# Designing a minibinder for a fish pyrin domain

The target is a pyrin domain-containing protein from Tetraodontiformes, the pufferfishes and their relatives, and the sequence here may be just one domain of it. Its site is mostly helical, a hydrophobic patch bordered by charged residues.

Target sequence: MTEQISKLLKDFLDELDDTMLREFKWYLGQHKERGSRPIQRSQLENTSRTETVDKLVQAYGAEGAVVTTVDVLYRMRLNDLATQLQNLRSTSA

Starting binder, 65 residues forming two helices: QIKKKKKKLKKKLKIAKLLIKLLEILMKEGKSSSDNVFLKYIVVYRIYKRVAKELKKLEKEEKSN

Backbone model:
Amino acid sequence: MTEQISKLLKDFLDELDDTMLREFKWYLGQHKERGSRPIQRSQLENTSRTETVDKLVQAYGAEGAVVTTVDVLYRMRLNDLATQLQNLRSTSA
Amino acid sequence: QIKKKKKKLKKKLKIAKLLIKLLEILMKEGKSSSDNVFLKYIVVYRIYKRVAKELKKLEKEEKSN
Repeated sequence: MTEQISKLLKDFLDELDDTMLREFKWYLGQHKERGSRPIQRSQLENTSRTETVDKLVQAYGAEGAVVTTVDVLYRMRLNDLATQLQNLRSTSA
Repeated sequence: QIKKKKKKLKKKLKIAKLLIKLLEILMKEGKSSSDNVFLKYIVVYRIYKRVAKELKKLEKEEKSN
């Protein structure tokens, strides 16, 4: 399961261009779990996509890495959606 | 324009598909005892359907020139 999840997470990060990957890492380093941040932004600086998966799995476990990835992406997509619609209120945080 | 928007939507669709696969693995393994994983699946699946619908709409517009 962990190997399969790691591979799919790598495939997911490969679909992100450099701009999207930078945003993903920014939100990931800000992401809190039980009031703490398991991954600091400095730990993600200049990491490859593979290194980023390793840190995700190390910090959150295989299941937690997937849940966290979805949460981070949701934050990224809310900002993108708000920009596109212009009148969308930013009510989620 | 239409080509650029279509490419952007195809990328979003690929990303949504990969996330759906990941969430399905968690649900199939029966390790998800939390509604959190299922709720995230529903949200991502709805985004996937919306993006797919928009892409289909753009493809129709290309054909009606």

Every structure here is computed, and every statement about binding comes from a prediction rather than a measurement. Mutations are always in the binder.

## Ile47Met

Ile47, in the binder's second helix, rests against target Arg77. What happens with an unbranched methionine?

Result: The variant ranks better, and Met47 is carried forward. It only grazes target Arg77, so the contacts do not explain the gain.

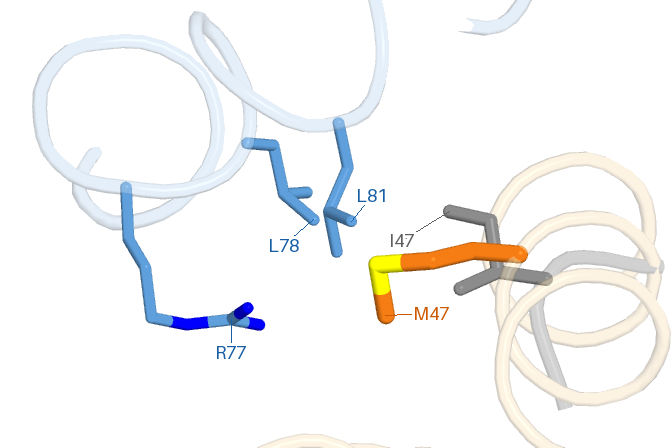
Ile47Met, with the old side chain in gray, the new one in orange, and target Arg77, Leu78 and Leu81 in blue. Throughout, dashed lines are the polar contacts of just the one model drawn; the discussion ignores those that don't recur across predictions.

## Lys12Met + Lys21Asp + Glu29Ala + Lys40Tyr

Lys12 brushes target Arg77, Lys21 lies against target Leu8, and Glu29 meets target Met1. Lys40 covers target Val67 and Val70 and forms a salt bridge with target Asp71. How does replacing all four fare?

Result: Predicted affinity is far lower. No reliable pose emerges, and no single mutation can be blamed.

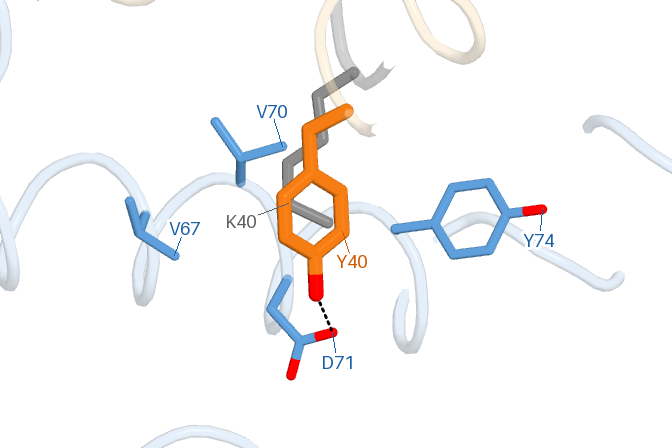
Lys40Tyr with target Val67, Val70, Asp71 and Tyr74.

## Lys11Arg + Asn36Asp

Lys11 skims target Glu15, Asp17 and Met20, while Asn36 has no lasting partner. Do two similar side chains make a difference?

Result: Computed binding goes up, and both mutations stay. Arg11 forms a salt bridge with target Asp17 and leans on target Met20, while Asp36 just reaches target Val67. Arginine's broad charged tip plausibly suits this acidic edge, though this variant does not separate the two mutations.

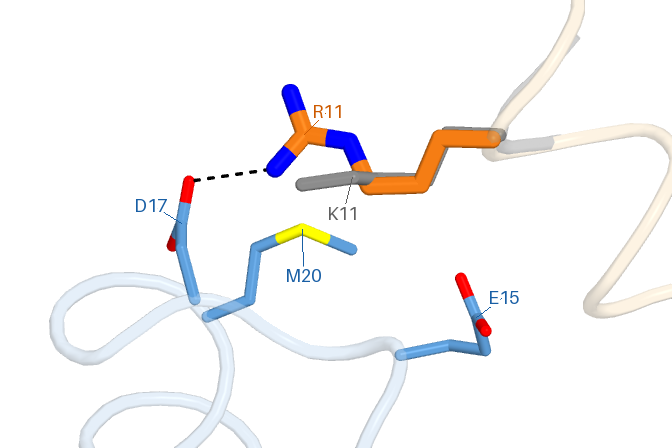
Lys11Arg with target Glu15, Asp17 and Met20.

## Leu23Met

Leu23, in the first helix, sits against target Val66 and Val70. How does another hydrophobic residue compare?

Result: It ranks far worse. Met23 keeps only target Val70, and the binder's contacts with target Met1 and Met20 also go. The longer side chain may disturb how the helix sits.

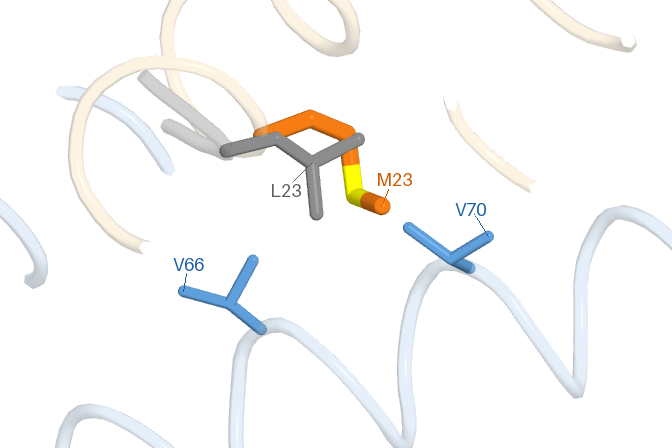
Leu23Met with target Val66 and Val70.

## Leu18Arg + Ile25His

On the same helix, Leu18 contacts target Asp11 and Phe12, and Ile25 contacts target Met1, Gln4 and Ile5. What do polar side chains do here?

Result: Computed binding drops sharply, with no dependable pose. Lost hydrophobic packing at either position is a likely cause.

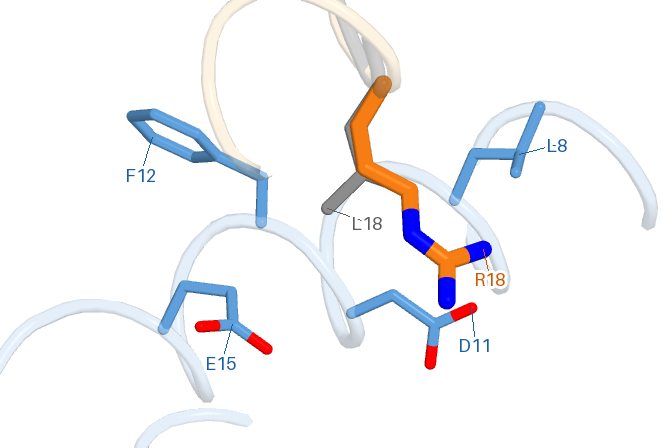
Leu18Arg, laid onto the earlier design's pose, with target Leu8, Asp11, Phe12 and Glu15.

## Lys12Arg

Lys12 now lies near target Arg77, which is also positive. Does the shape of the charged group matter?

Result: The ranking hardly moves, so lysine stays. Arg12 touches target Arg77 lightly, and the two charges remain alike.

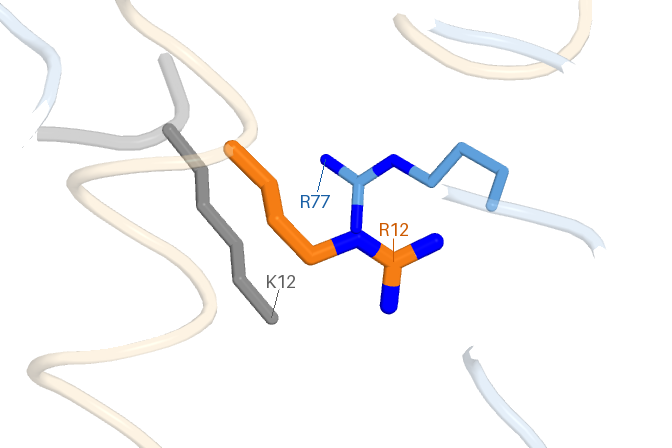
Lys12Arg with target Arg77.

## Lys12Glu + Leu18Trp + Leu19Met + Lys40Val

Lys12 is close to target Arg77, both leucines touch target Phe12, and Leu18 also meets target Asp11. Lys40 spans target Val67, Val70 and Asp71. What follows from changing charge and packing together?

Result: The variant ranks far worse and cannot be placed with confidence. Tryptophan may crowd target Phe12, but its effect is not isolated.

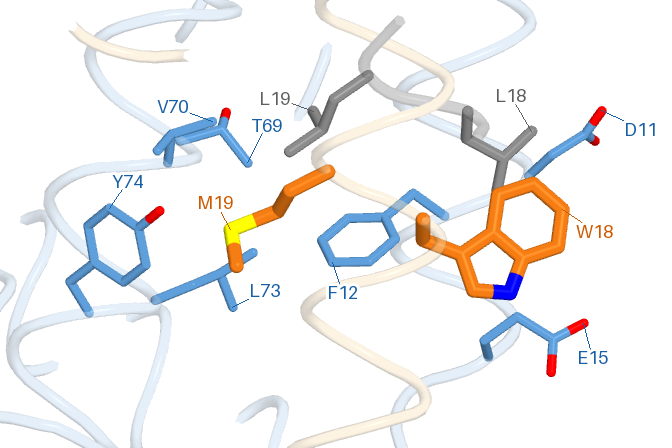
Leu19Met + Leu18Trp with target residues including Asp11, Phe12, Val70 and Leu73.

## Arg11Lys

Arg11 pairs with target Asp17 and rests on target Met20. With binder Asp36 in place, what does returning to lysine do?

Result: Predicted affinity is lower. Lys11 instead forms a hydrogen bond to the backbone of target Glu15. The charge is unchanged, so arginine's reach and shape probably account for its advantage.

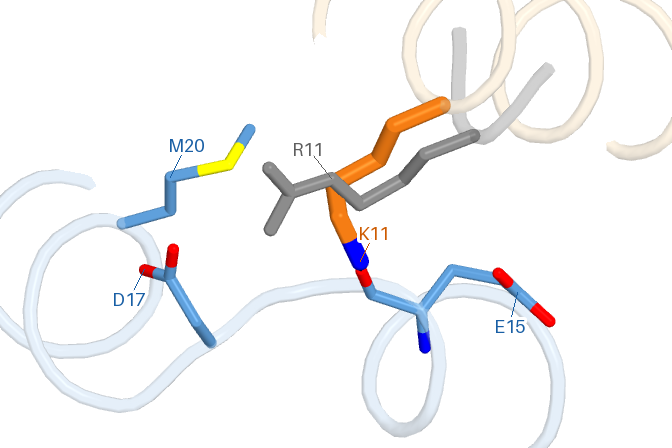
Arg11Lys with target Glu15, Asp17 and Met20.

## Arg11Asn

And if a short, neutral asparagine takes Arg11's place beside target Asp17 and Met20?

Result: Computed binding goes down steeply. Asn11 finds no stable partner, and nearby contacts rearrange. Arginine leads, lysine follows and asparagine trails, suggesting that both length and positive charge count.

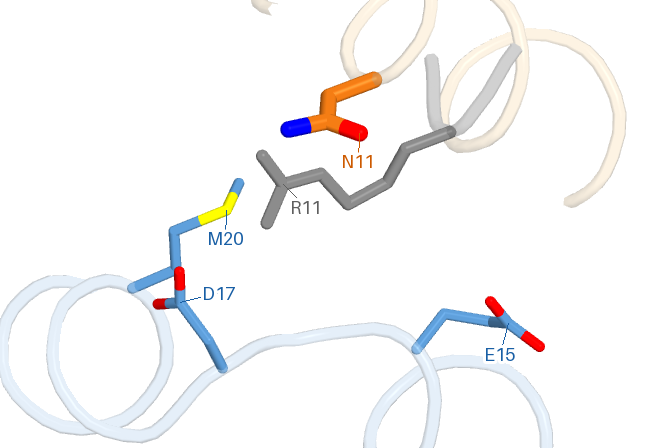
Arg11Asn with target Glu15, Asp17 and Met20.

## Lys14Arg

One helical turn along, Lys14 lies against target Glu15. How does arginine fare here?

Result: It ranks better and joins the best design so far. Arg14 keeps the packing and makes a salt bridge with target Glu15, the likely source of the gain.

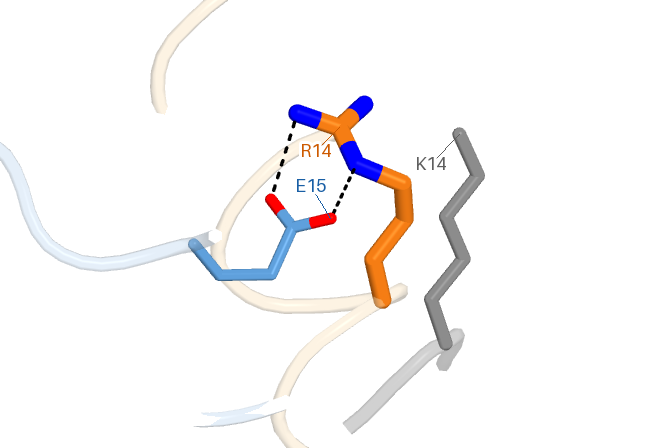
Lys14Arg with target Glu15.

## Leu18Asn + Leu26Tyr + Lys40Trp + Arg50Lys

Leu18 touches target Asp11 and Phe12, Leu26 touches target Glu63 and Val66, and Lys40 engages target Val67, Val70 and Asp71. Arg50 has no regular partner. What comes of this mix of polar and aromatic replacements?

Result: Predicted affinity is much lower. The pose shifts, putting Tyr26 on target Val67 and Val70, and Trp40 on target Val70, Leu73 and Tyr74. Asn18 retains target Phe12, and Lys50 stays free. Binder Arg11 loses its salt bridge and Ile15 leaves target Phe12, perhaps because the bulky rings displace the binder.

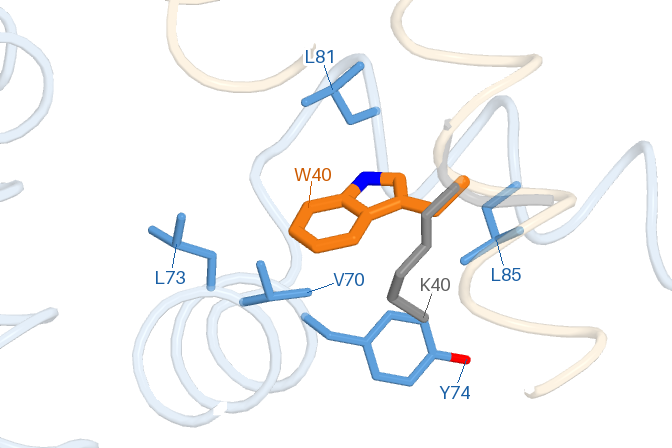
Lys40Trp, with the old binder laid onto the new pose, among target residues including Val70, Leu73 and Tyr74.

## Lys40Gly

What if Lys40 alone gives up the side chain that reaches target Val67, Val70 and Asp71?

Result: The variant ranks worse. Gly40 has only a faint contact with target Val70. The cost may come from lost packing, the missing salt bridge or glycine's tendency to loosen a helix.

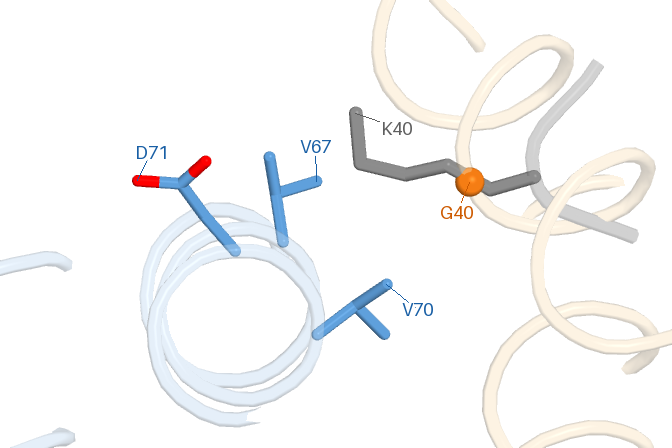
Lys40Gly with target Val67, Val70 and Asp71.

## Lys12Glu + Ile15Leu + Leu22Met + Lys40Ala

Lys12 currently has no firm contact. Ile15 meets target Phe12 and Glu15, Leu22 nestles among target Ile5, Leu8, Leu9 and Val66, and Lys40 still spans target Val67, Val70 and Asp71. Where does this combination rank?

Result: Computed binding goes up, and all four are carried forward. In a shifted pose, Glu12 forms a salt bridge with target Arg77, as does binder Lys8 with target Asp80. Leu15 adds target Leu16, Met22 keeps leucine's partners, and Ala40 rests on target Val70.

Better charge matching may help, but no mutation earns the credit alone, and Glu12 also appears in an earlier variant that ranks far worse. The salt bridge to target Asp71 is evidently dispensable in this setting.

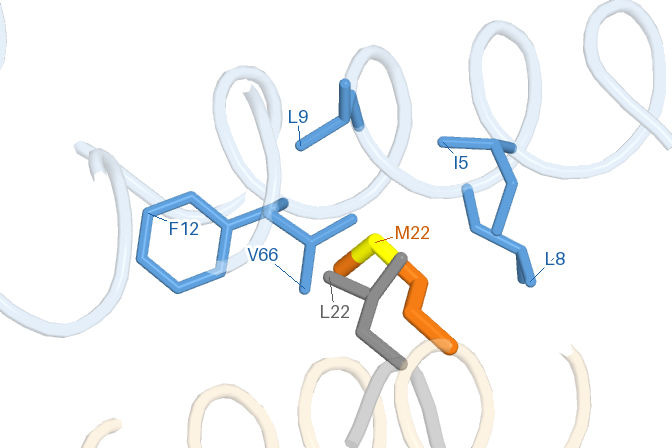
Leu22Met with target Ile5, Leu8, Leu9, Phe12 and Val66.

## Leu23Asn + Leu39Arg

In the new pose, Leu23 contacts only target Val66, and Leu39 has no consistent partner. What if both turn polar?

Result: Predicted affinity is about the same, and neither is kept. Asn23 skims target Val66 and Val70, while Arg39 stays unengaged. Position 23 may tolerate a smaller residue more readily than the longer methionine, although the pose differs between the two tests.

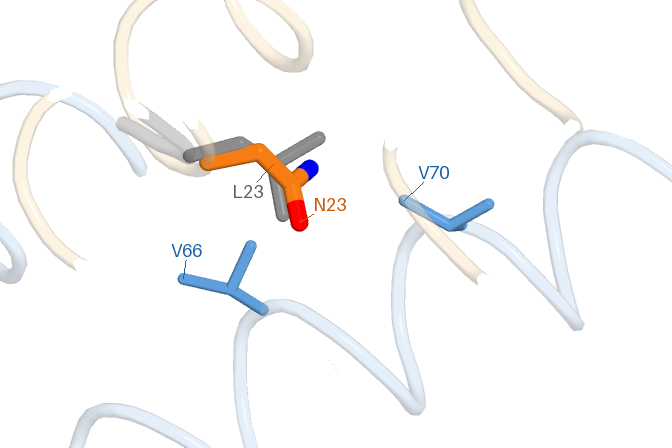
Leu23Asn with target Val66 and Val70.

## Val44Ala

Val44, in the second helix, presses against target Val70. Does trimming it matter?

Result: Computed binding holds roughly level, and valine stays. Ala44 scarcely reaches target Val70, but binder Leu15 and Leu19 pick up target Leu73, which may compensate.

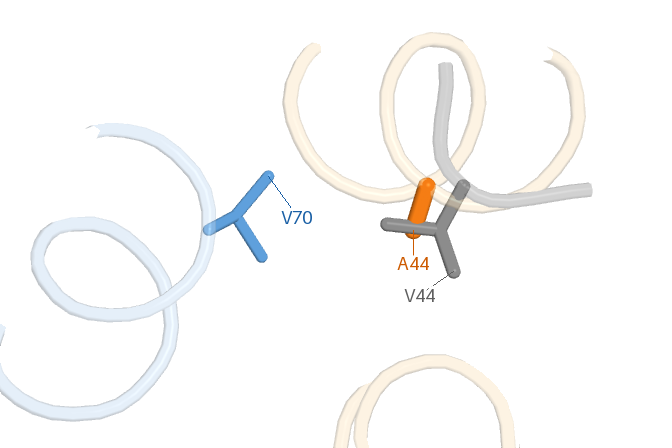
Val44Ala with target Val70.

## Ser33Ile

Ser33, in the binder's connecting loop, brushes target Glu63. What does a hydrophobic residue do there?

Result: The variant ranks about the same and is set aside. Ile33 makes no lasting contact, consistent with a peripheral position.

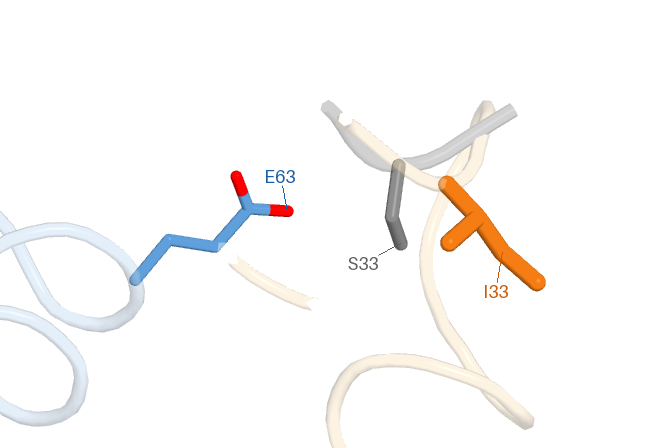
Ser33Ile with target Glu63.

## Glu29Ala + Asp36Arg + Val43Ile + Lys60Ala

Glu29 meets target Met1, Asp36 rests on target Val67, Val43 grazes target Tyr74, and Lys60 has no stable partner. What do these mutations add up to?

Result: Predicted affinity barely changes, and none is retained. Arg36 adds a salt bridge with target Glu33, and Ile43 settles on target Val70 and Tyr74. Ala29 nearly loses target Met1, and Ala60 remains free. New contacts need not improve the ranking.

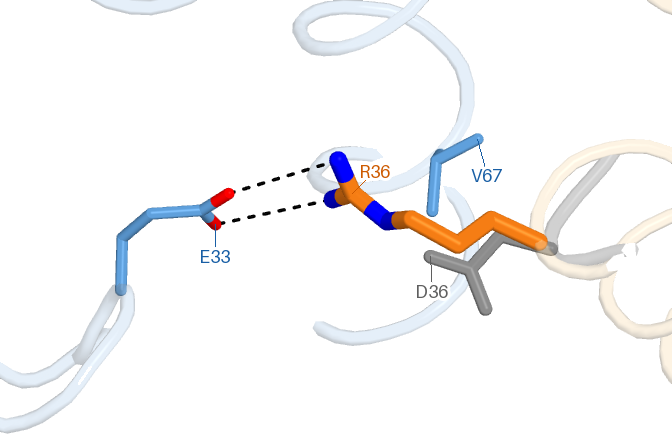
Asp36Arg with target Glu33 and Val67.

## Glu12Ile + Lys21Val + Met22Ile + Arg50Lys

Glu12 pairs with target Arg77, which also lies near binder Arg50. Lys21 touches target Leu8, and Met22 sits among target Ile5, Leu8, Leu9 and Val66. How do three branched residues and a lysine compare?

Result: They rank far worse. Ile12 touches target Arg77 without a salt bridge, Ile22 reaches only target Leu8 and Val66, and Val21 and Lys50 have no firm partners. Binder Leu18 also loses target Asp11 and Phe12. Thinner packing and the lost charge pair probably share the blame.

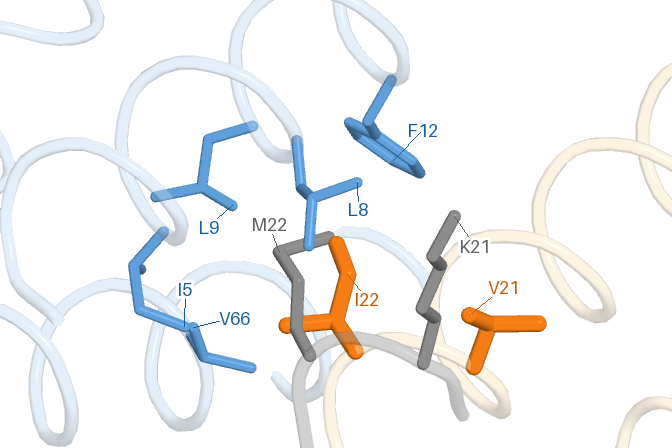
Met22Ile + Lys21Val with target Ile5, Leu8, Leu9, Phe12 and Val66.

## Lys4Met

Lys4, near the binder's N-terminus, has no persistent contact with the target. Does methionine change anything?

Result: Computed binding is essentially unchanged, and lysine stays. Met4 finds no partner either.

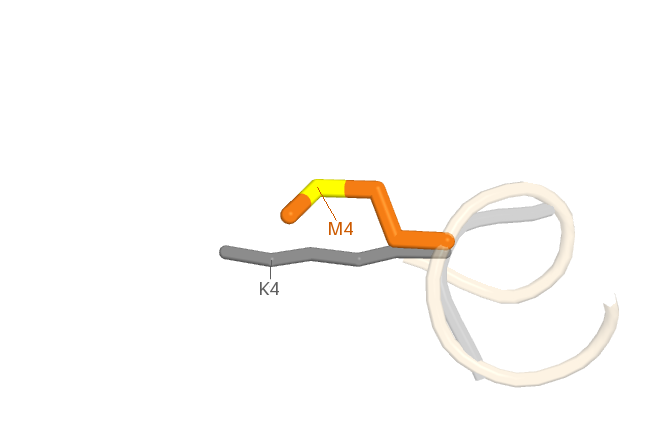
Lys4Met, with no target residue close enough to draw.

## The final design

The overall best carries Lys11Arg + Lys12Glu + Lys14Arg + Ile15Leu + Leu22Met + Asn36Asp + Lys40Ala + Ile47Met. It ranks far better than the start, and its interface is predicted with confidence.

Final sequence: QIKKKKKKLKRELRLAKLLIKMLEILMKEGKSSSDDVFLAYIVVYRMYKRVAKELKKLEKEEKSN

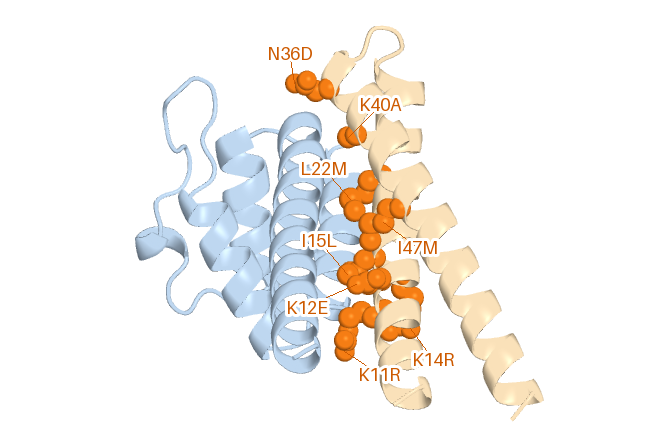
The final complex, with the target in pale blue, the binder in pale orange, and side chains that differ from the start as orange spheres.

## What does this target want from a binder?

The predictions favor a hydrophobic stripe along the binder's first helix: Leu15, Leu18 and Leu19 around target Phe12, Met22 among target Ile5, Leu8, Leu9 and Val66, and Ile25 and Leu26 continuing over target Ile5. The second helix adds Ala40 against target Val70 and Met47 beside target Leu73 and Arg77.

Around that stripe, they favor complementary charges. The clearest cases are arginines at binder positions 11 and 14, facing target Asp17 and Glu15. Glutamate at 12, facing target Arg77, is supported only as part of a combination.

They argue against shortening binder Arg11, methionine at 23 and glycine at 40. Every variant replacing Leu18 also ranks far worse, though always with other mutations present. The replacements tried at binder positions 4, 33, 39, 44 and 60 come with little change in predicted affinity.